Tuning a minibinder against a clostridial Spo0A homolog

The surface covered by this minibinder was a largely hydrophobic patch, formed by two helices and the loops beside them and edged with charged side chains. It belonged to the stage 0 sporulation protein A homolog from Clostridia. Every structure and binding outcome here was computed, and none was measured.

Target sequence: MYKVAIVDDEPVIVRGLTKMIPWESYNCRVVGTAGDGQEGMKLIREQKPDILISDICMPGIDGLTMIAGMKSEFGHMQITILTGFRDFDYAQQAIRLGVTRFLLKPSKMDELEEAVRVMIENLEKQGITGKEDGADEGVGENALNAEGKPEGEEGKEKAEPSEGKEGEETDSPASCFIVKNALAYIEENYREKLKLSDVADQIYVSQWHLSKLLNKHTGQNFSEILNTIRIEKAKELLKDPSLRIGDIAEEVGFLDVAHFSRVFKKQAGISANEYRNTKLGS

Starting binder, 63 residues: MKDYKYASLFKNEEDADVFQFVVERLTNEGDTEEEQLKKLLKFFEDRGDKKMAEIVRKKLKSL

The two are predicted to dock like this:
Amino acid sequence: MYKVAIVDDEPVIVRGLTKMIPWESYNCRVVGTAGDGQEGMKLIREQKPDILISDICMPGIDGLTMIAGMKSEFGHMQITILTGFRDFDYAQQAIRLGVTRFLLKPSKMDELEEAVRVMIENLEKQGITGKEDGADEGVGENALNAEGKPEGEEGKEKAEPSEGKEGEETDSPASCFIVKNALAYIEENYREKLKLSDVADQIYVSQWHLSKLLNKHTGQNFSEILNTIRIEKAKELLKDPSLRIGDIAEEVGFLDVAHFSRVFKKQAGISANEYRNTKLGS
Amino acid sequence: MKDYKYASLFKNEEDADVFQFVVERLTNEGDTEEEQLKKLLKFFEDRGDKKMAEIVRKKLKSL
């Protein structure tokens, strides 16, 4: 059975969706419900549902960032947004980020059930059966075709998977959105004791997923990105000769002047003091 | 207190919420009360929900 999660802060919606959609007749079961976005994210990570019905207008949640995080980290999860928030541009962005359906409250029963059918069709097209045993047992190896013949028929074109397979892992609209938002958050907060977990929490993804995305997109890990930003800001502060090197290190977020000095020299090729006297001199 | 049209038909909040969910998703703004109740009755009968169907039948008869 496909696993369904429902996230909405209105008890009438959660109770109604749970009880009035004939989930069993769709080969689905509701594995959990949540009343806010944080409980919702916990539910999704713990239960890994195949289908999510969610309202994105919950307190304390940036809805588009949450959608992007979910689609980036749980790319096979089918999402239907059910919201009272009427904004056509917002709906378009949600669809671009990979939302299957965007429904305005109150949606009709036939619209709700149609969304469920479309989500199931998409899961089936992806070879996801909703079974817990070696799901895709007969799918991954594909030893037999529709006629029961072995796939090992030698005359068939067995070209490598299209390049879209690799590009899809790193270039999805959701993943690009997450990387852009992560980099912006680092750029805005580089002065603080900023940890990878702080950035991951802000954009609704696991640290592991964010680390993977940052490396694939930029070729750098979180620490390297943060240090690069801090050193570029330090170069700007070095233009003021009245600022001490140690004070600049602290100002851009380094806790240890010795560490700042090593990073600066590694990235600029010369010490901060040499940089001030040779590259900024006129 | 729930401010649902049919809240008084139910003893508990959960049943009232579920009923209201169906009202909002099955009926149209232009429907008369009789038209609404007939749609609701058909819905609950088709699903085999005897409890909700009986509540709707009683209300429909009281019109």
């Amino acid at each position: 059975m496909y696993k369904v999660a429902i996230v909405d802060d209105e008890p009438v919606i959660v109770r109604g969706l749970t009880k009035m959609i004939p989930w069993e007749s769709y080969n689905c079961r509701v594995v959990g419900t949540a009343g806010d976005g944080q409980e919702g994210m916990k539910l999704i990570r713990e239960q890994k549902p195949d289908i999510l019905i969610s309202d994105i207008c919950m307190p304390g949640i940036d809805g588009l960032t949450m959608i992007a995080g979910m689609k980036s980290e749980f790319g096979h999860m089918q999402i239907t947004i059910l919201t009272g928030f009427r904004d056509f541009d917002y709906a378009q962005q949600a669809i671009r980020l990979g939302v299957t359906r965007f429904l305005l409250k109150p949606s009709k029963m036939d619209e709700l059930e149609e969304a469920v059918r479309v989500m199931i069709e998409n899961l089936e097209k992806q070879g996801i059966t909703g079974k817990e045993d070696g799901a895709d047992e007969g799918v991954g190896e594909n030893a037999l075709n529709a006629e029961g013949k072995p796939e090992g028929e030698e005359g068939k074109e067995k070209a490598e998977p299209s390049e879209g397979k690799e590009g899809e892992e790193t270039d999805s609209p959701a993943s690009c959105f997450i990387v852009k938002n992560a980099l912006a958050y680092i750029e805005e907060n580089y002065r603080e004791k900023l940890k990878l977990s702080d950035v991951a929490d802000q954009i609704y993804v696991s640290q592991w997923h964010l680390s993977k995305l940052l490396n694939k997109h930029t070729g750098q890990n979180f620490s390297e990105i943060l240090n690069t930003i801090r050193i570029e800001k330090a170069k700007e502060l070095l233009k003021d000769p009245s600022l001490r090197i140690g004070d600049i290190a602290e100002e851009v977020g380094f806790l240890d002047v010795a560490h700042f000095s090593r990073v600066f020299k590694k990235q600029a090729g010369i010490s901060a003091n040499e940089y001030r006297n040779t590259k900024l001199g006129s | 207190m729930k401010d649902y049209k049919y809240a008084s038909l139910f003893k508990n909040e959960e049943d009232a919420d579920v009923f209201q969910f169906v009202v909002e998703r099955l009926t149209n703004e232009g429907d008369t009360e009789e038209e609404q109740l007939k749609k609701l009755l058909k819905f609950f009968e088709d699903r085999g929900d005897k409890k909700m169907a009986e509540i709707v039948r009683k209300k429909l008869k009281s019109l």

The binder's first helix lay across the patch. Its E14 and D17 formed salt bridges with target K19 and R15, respectively, while its V18, F21 and V22 gathered around target M20. Farther along, binder R25 made a backbone hydrogen bond with target M109. From the binder's second helix, F43 and R47 also reached M20. Each mutant was compared with its parent, the best design up to that point.

V22->G with R25->T was predicted to bind more strongly than the parent. Binder V22 had rested against target M20, which glycine only grazed. Threonine gave up the arginine's contact with target S107 but kept K108 and M109, including the backbone hydrogen bond. Elsewhere, binder Y4 gained contact with target V12, binder D17 reached target P11, and the backbone of binder E24 hydrogen bonded to target K108. Smaller side chains may have let the helix settle closer, though neither mutation was tested alone. Both were carried forward.

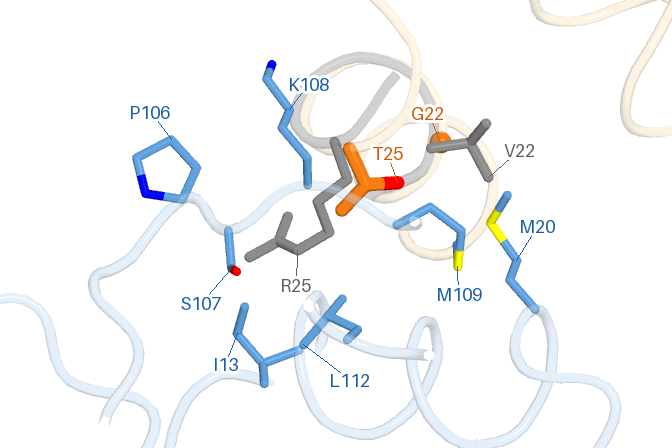
V22->G and R25->T near target M20, S107, K108 and M109, with old side chains in gray, new ones in orange and target residues in blue. In every panel, a dashed line is a polar contact in that particular model; only those that persist from model to model count as bonds in the text.

Between the parent and the mutant carrying V18->I and T25->P, the better predicted binder was the parent, by far. Binder V18 had touched target R15, K19 and M20, and T25 had bonded to the target backbone, but the mutant could not be placed reliably. Proline lacks an amide hydrogen and may have distorted the helix, although the bulkier isoleucine could also have contributed.

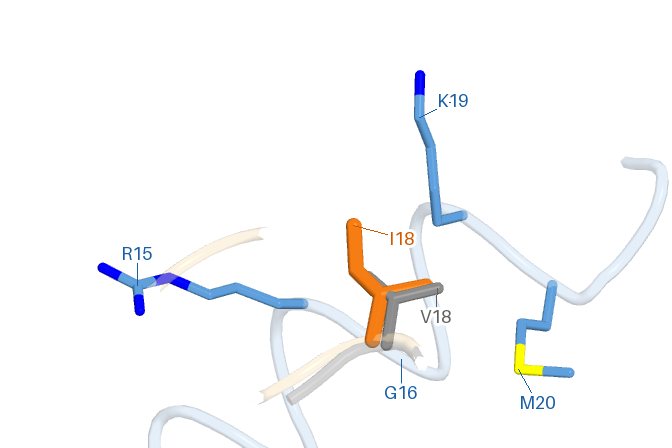
V18->I beside target R15, G16, K19 and M20.

With G22->E and L26->I, the design was expected to bind far less strongly than the parent. Binder G22 had skimmed target M20 and binder L26 had leaned on target M109; now no clear binding arrangement emerged. A charge beside methionine, or a differently branched side chain at 26, could have spoiled the fit.

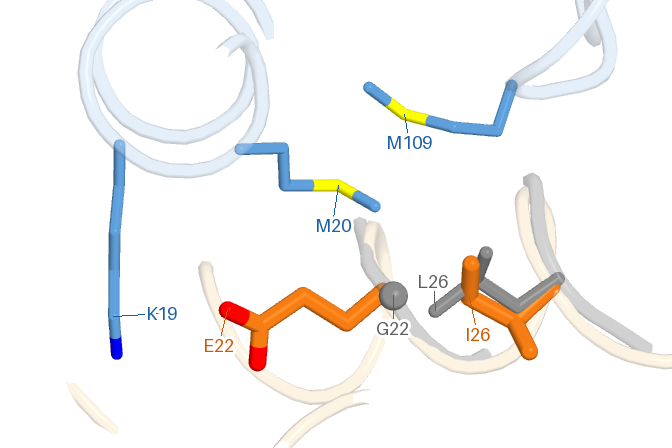
G22->E and L26->I with target K19, M20 and M109.

E13->M came out far weaker than the parent in the prediction. Binder E13, on the first helix, had only brushed target R15, yet the mutant's placement became uncertain. Losing a negative charge near arginine may have mattered, but so light a contact did not explain so large a drop.

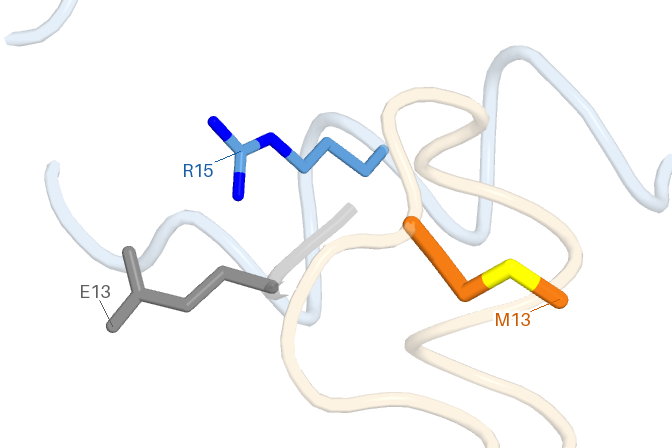
E13->M near target R15, overlaid on the parent's pose.

Of the parent and the F21->R mutant, the parent was modelled as much the better binder. The phenylalanine had nestled among target V12, I13, G16, L17, M20, M109 and L112. With arginine there was no dependable pose, probably because this nonpolar pocket offered nothing to compensate for burying a charge.

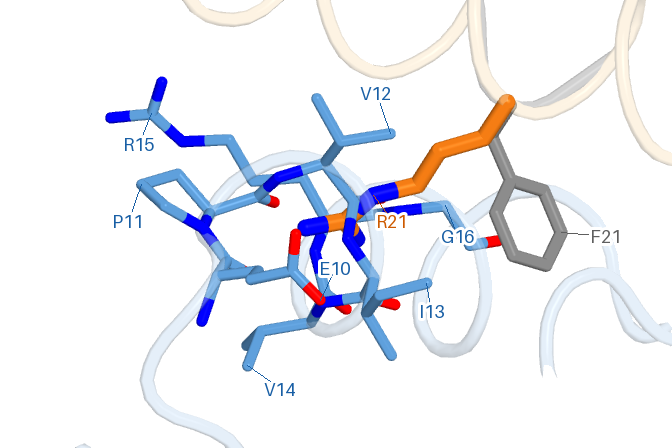
F21->R overlaid on the parent's pose, with target residues E10 through G16.

The E13->L mutant was computed to bind much less strongly than the parent. Leucine, like methionine, replaced an acid at the fringe of target R15 with a nonpolar group, and again the binder found no well-defined position. The contacts left the reason unclear.

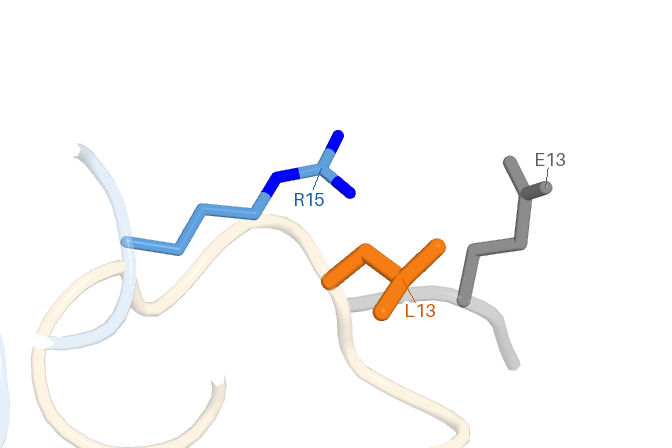
E13->L near target R15, overlaid on the parent's pose.

Against the parent, V18->H was predicted to be far weaker. Histidine kept the valine's contacts with target K19 and M20 but lost R15. Binder Y4 also came away from target V12, and binder F44 from target M20. These wider losses suggested that the larger, more polar ring had shifted how the binder sat.

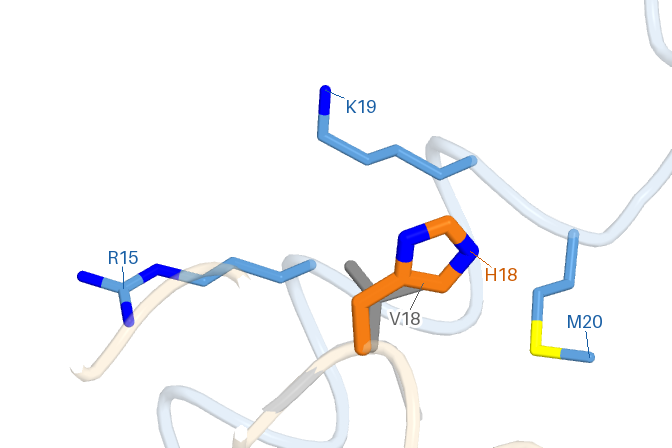
V18->H among target R15, K19 and M20.

When F21->T and G22->R were tried together, the prediction heavily favored the parent. The pair took the aromatic ring out of the target pocket and put a long, charged side chain where glycine had skirted target M20. No convincing complex resulted, and either mutation could have been responsible.

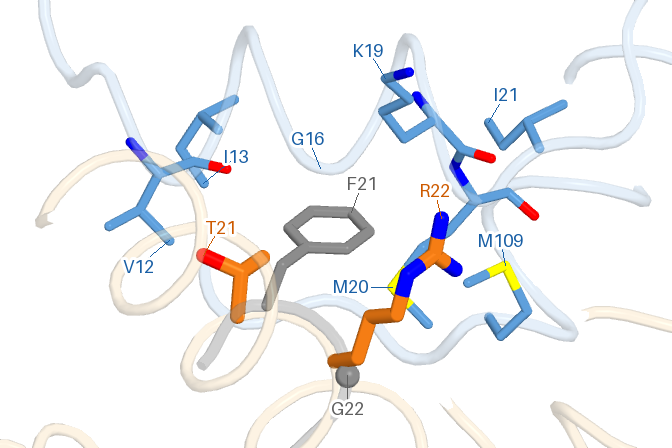
F21->T and G22->R overlaid on the parent's pose, near target V12, G16, K19, M20 and M109.

The F21->L mutant was expected to hold the target far less strongly than the parent. Leucine kept the position hydrophobic, yet the binder no longer had a reliable seat in the pocket around target G16 and M109. Hydrophobicity alone was apparently not enough, pointing to a need for the ring's size or flat shape.

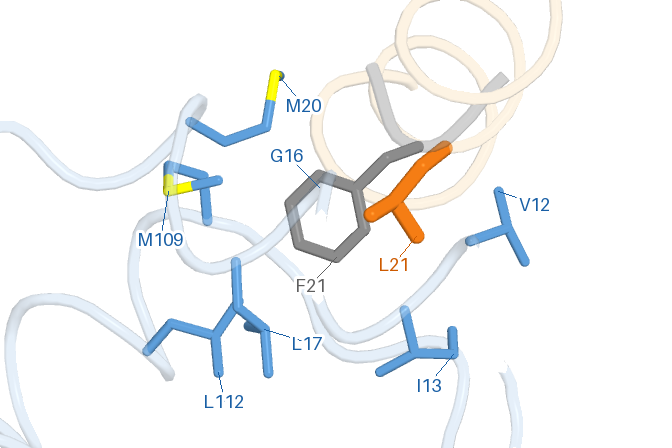
F21->L with target V12, I13, G16, L17, M20, M109 and L112.

F21->S gave far weaker predicted binding than the parent. Small, polar serine presumably could not fill the space the ring had occupied between the target's helices, and the mutant's position was left unresolved.

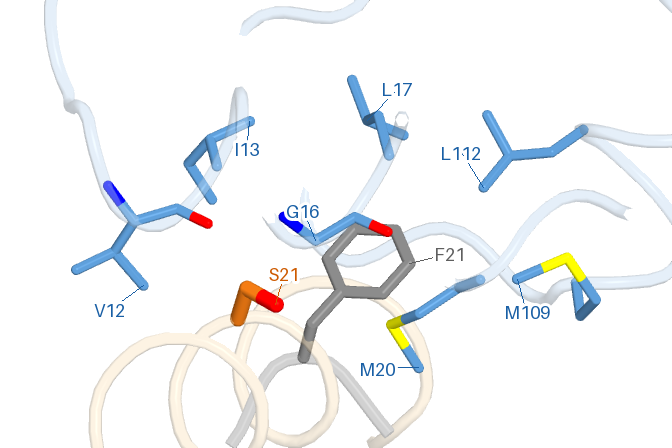
F21->S amid target V12, I13, G16, L17, M20, M109 and L112.

Between the parent and the combination of F21->N and F43->I, the better computed binder was the parent, by a wide margin. Both binder rings had touched target M20 and M109, and without them no trustworthy pose appeared. Losing F21 was probably sufficient, so this said little about position 43.

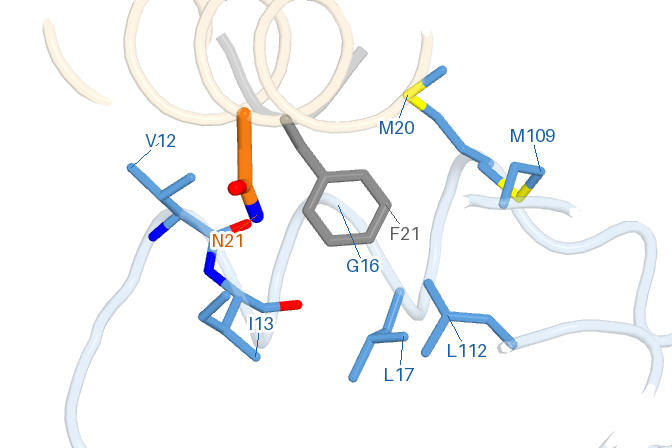
F21->N overlaid on the parent's pose, near target V12, G16, M20 and M109.

The K11->D mutant was predicted to bind more strongly than the parent. This binder loop position made no lasting target contact as either lysine or aspartate, so contacts did not explain the gain. The charge reversal might have suited a surface bearing target R15 and K19 from a distance, or steadied the binder's own loop. The mutation was kept.

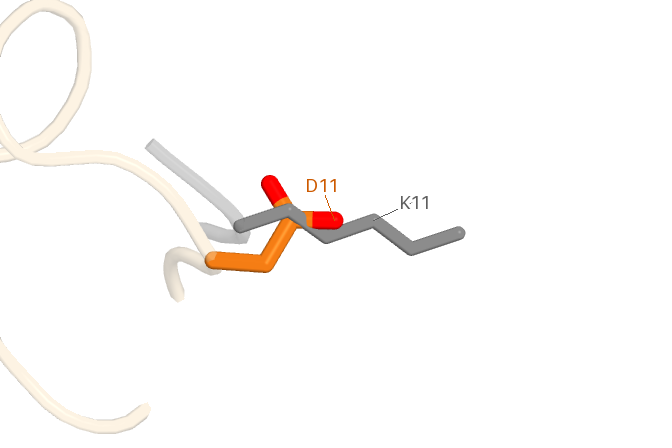
K11->D, with no target residue close enough to be drawn.

E13->F with L26->Q was modelled as weaker than the new parent. Phenylalanine brushed target R15 just as glutamate had, while glutamine only grazed target M109, where leucine had fitted snugly. Binder F21 also lost target I13, and binder T25 lost its packing against target K108. A polar residue at 26 may have loosened this end of the helix, but the mutations' effects could not be separated.

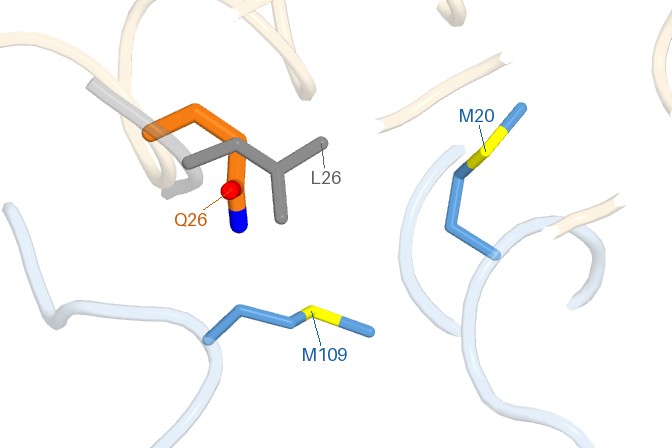
L26->Q beside target M20 and M109.

Of the parent and the E24->L mutant, the better predicted binder was the mutant. Leucine preserved the hydrogen bond from the binder backbone to target K108 and added contact with target P106. A nonpolar side chain plausibly suited the proline ring better than glutamate had, and it was retained.

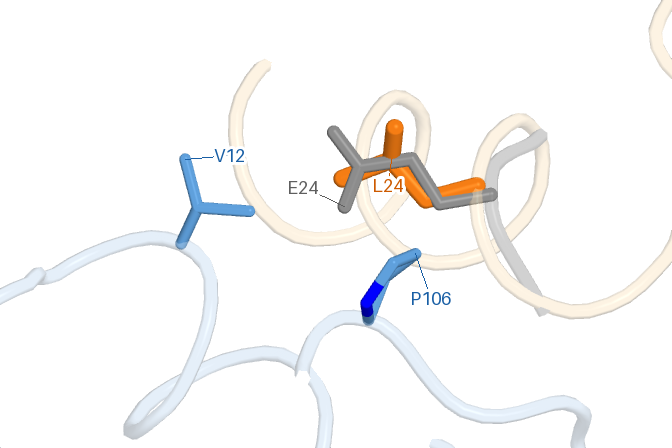
E24->L with target V12 and P106.

The best design overall thus carried K11->D, V22->G, E24->L and R25->T. It was predicted to bind far better than the starting design, with a confidently modelled interface.

Final sequence: MKDYKYASLFDNEEDADVFQFGVLTLTNEGDTEEEQLKKLLKFFEDRGDKKMAEIVRKKLKSL

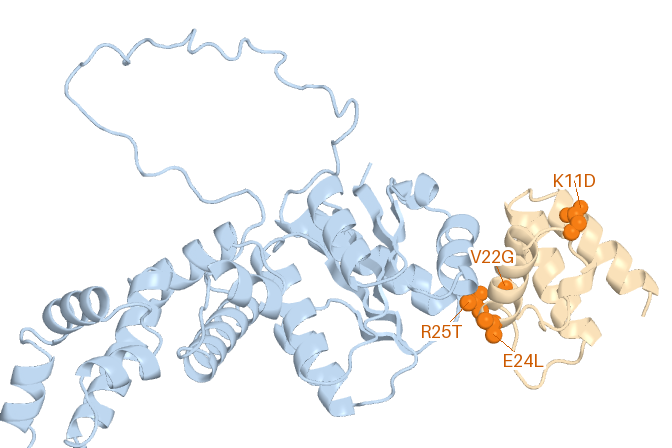
The final complex, with the target in pale blue, the binder in pale orange and side chains that differ from the start as orange spheres.

For this target, the predictions favored a binder helix with phenylalanine at 21 in the hydrophobic pocket, a compact valine at 18, and leucines at 24 and 26 against target P106 and M109. Glycine at 22 and threonine at 25 were favored as a pair, with backbone hydrogen bonds to target K108 and M109 in place. Around that core, binder F43 and F44 covered target M20, binder D17 and R47 paired with target R15 and E113, and aspartate was preferred to lysine at binder position 11. The predictions argued against replacing F21, even with leucine, and against histidine at 18 or methionine or leucine at 13. Charged residues at 22, proline at 25 and substitutes for L26 also looked unfavorable, though they were tried only alongside other mutations.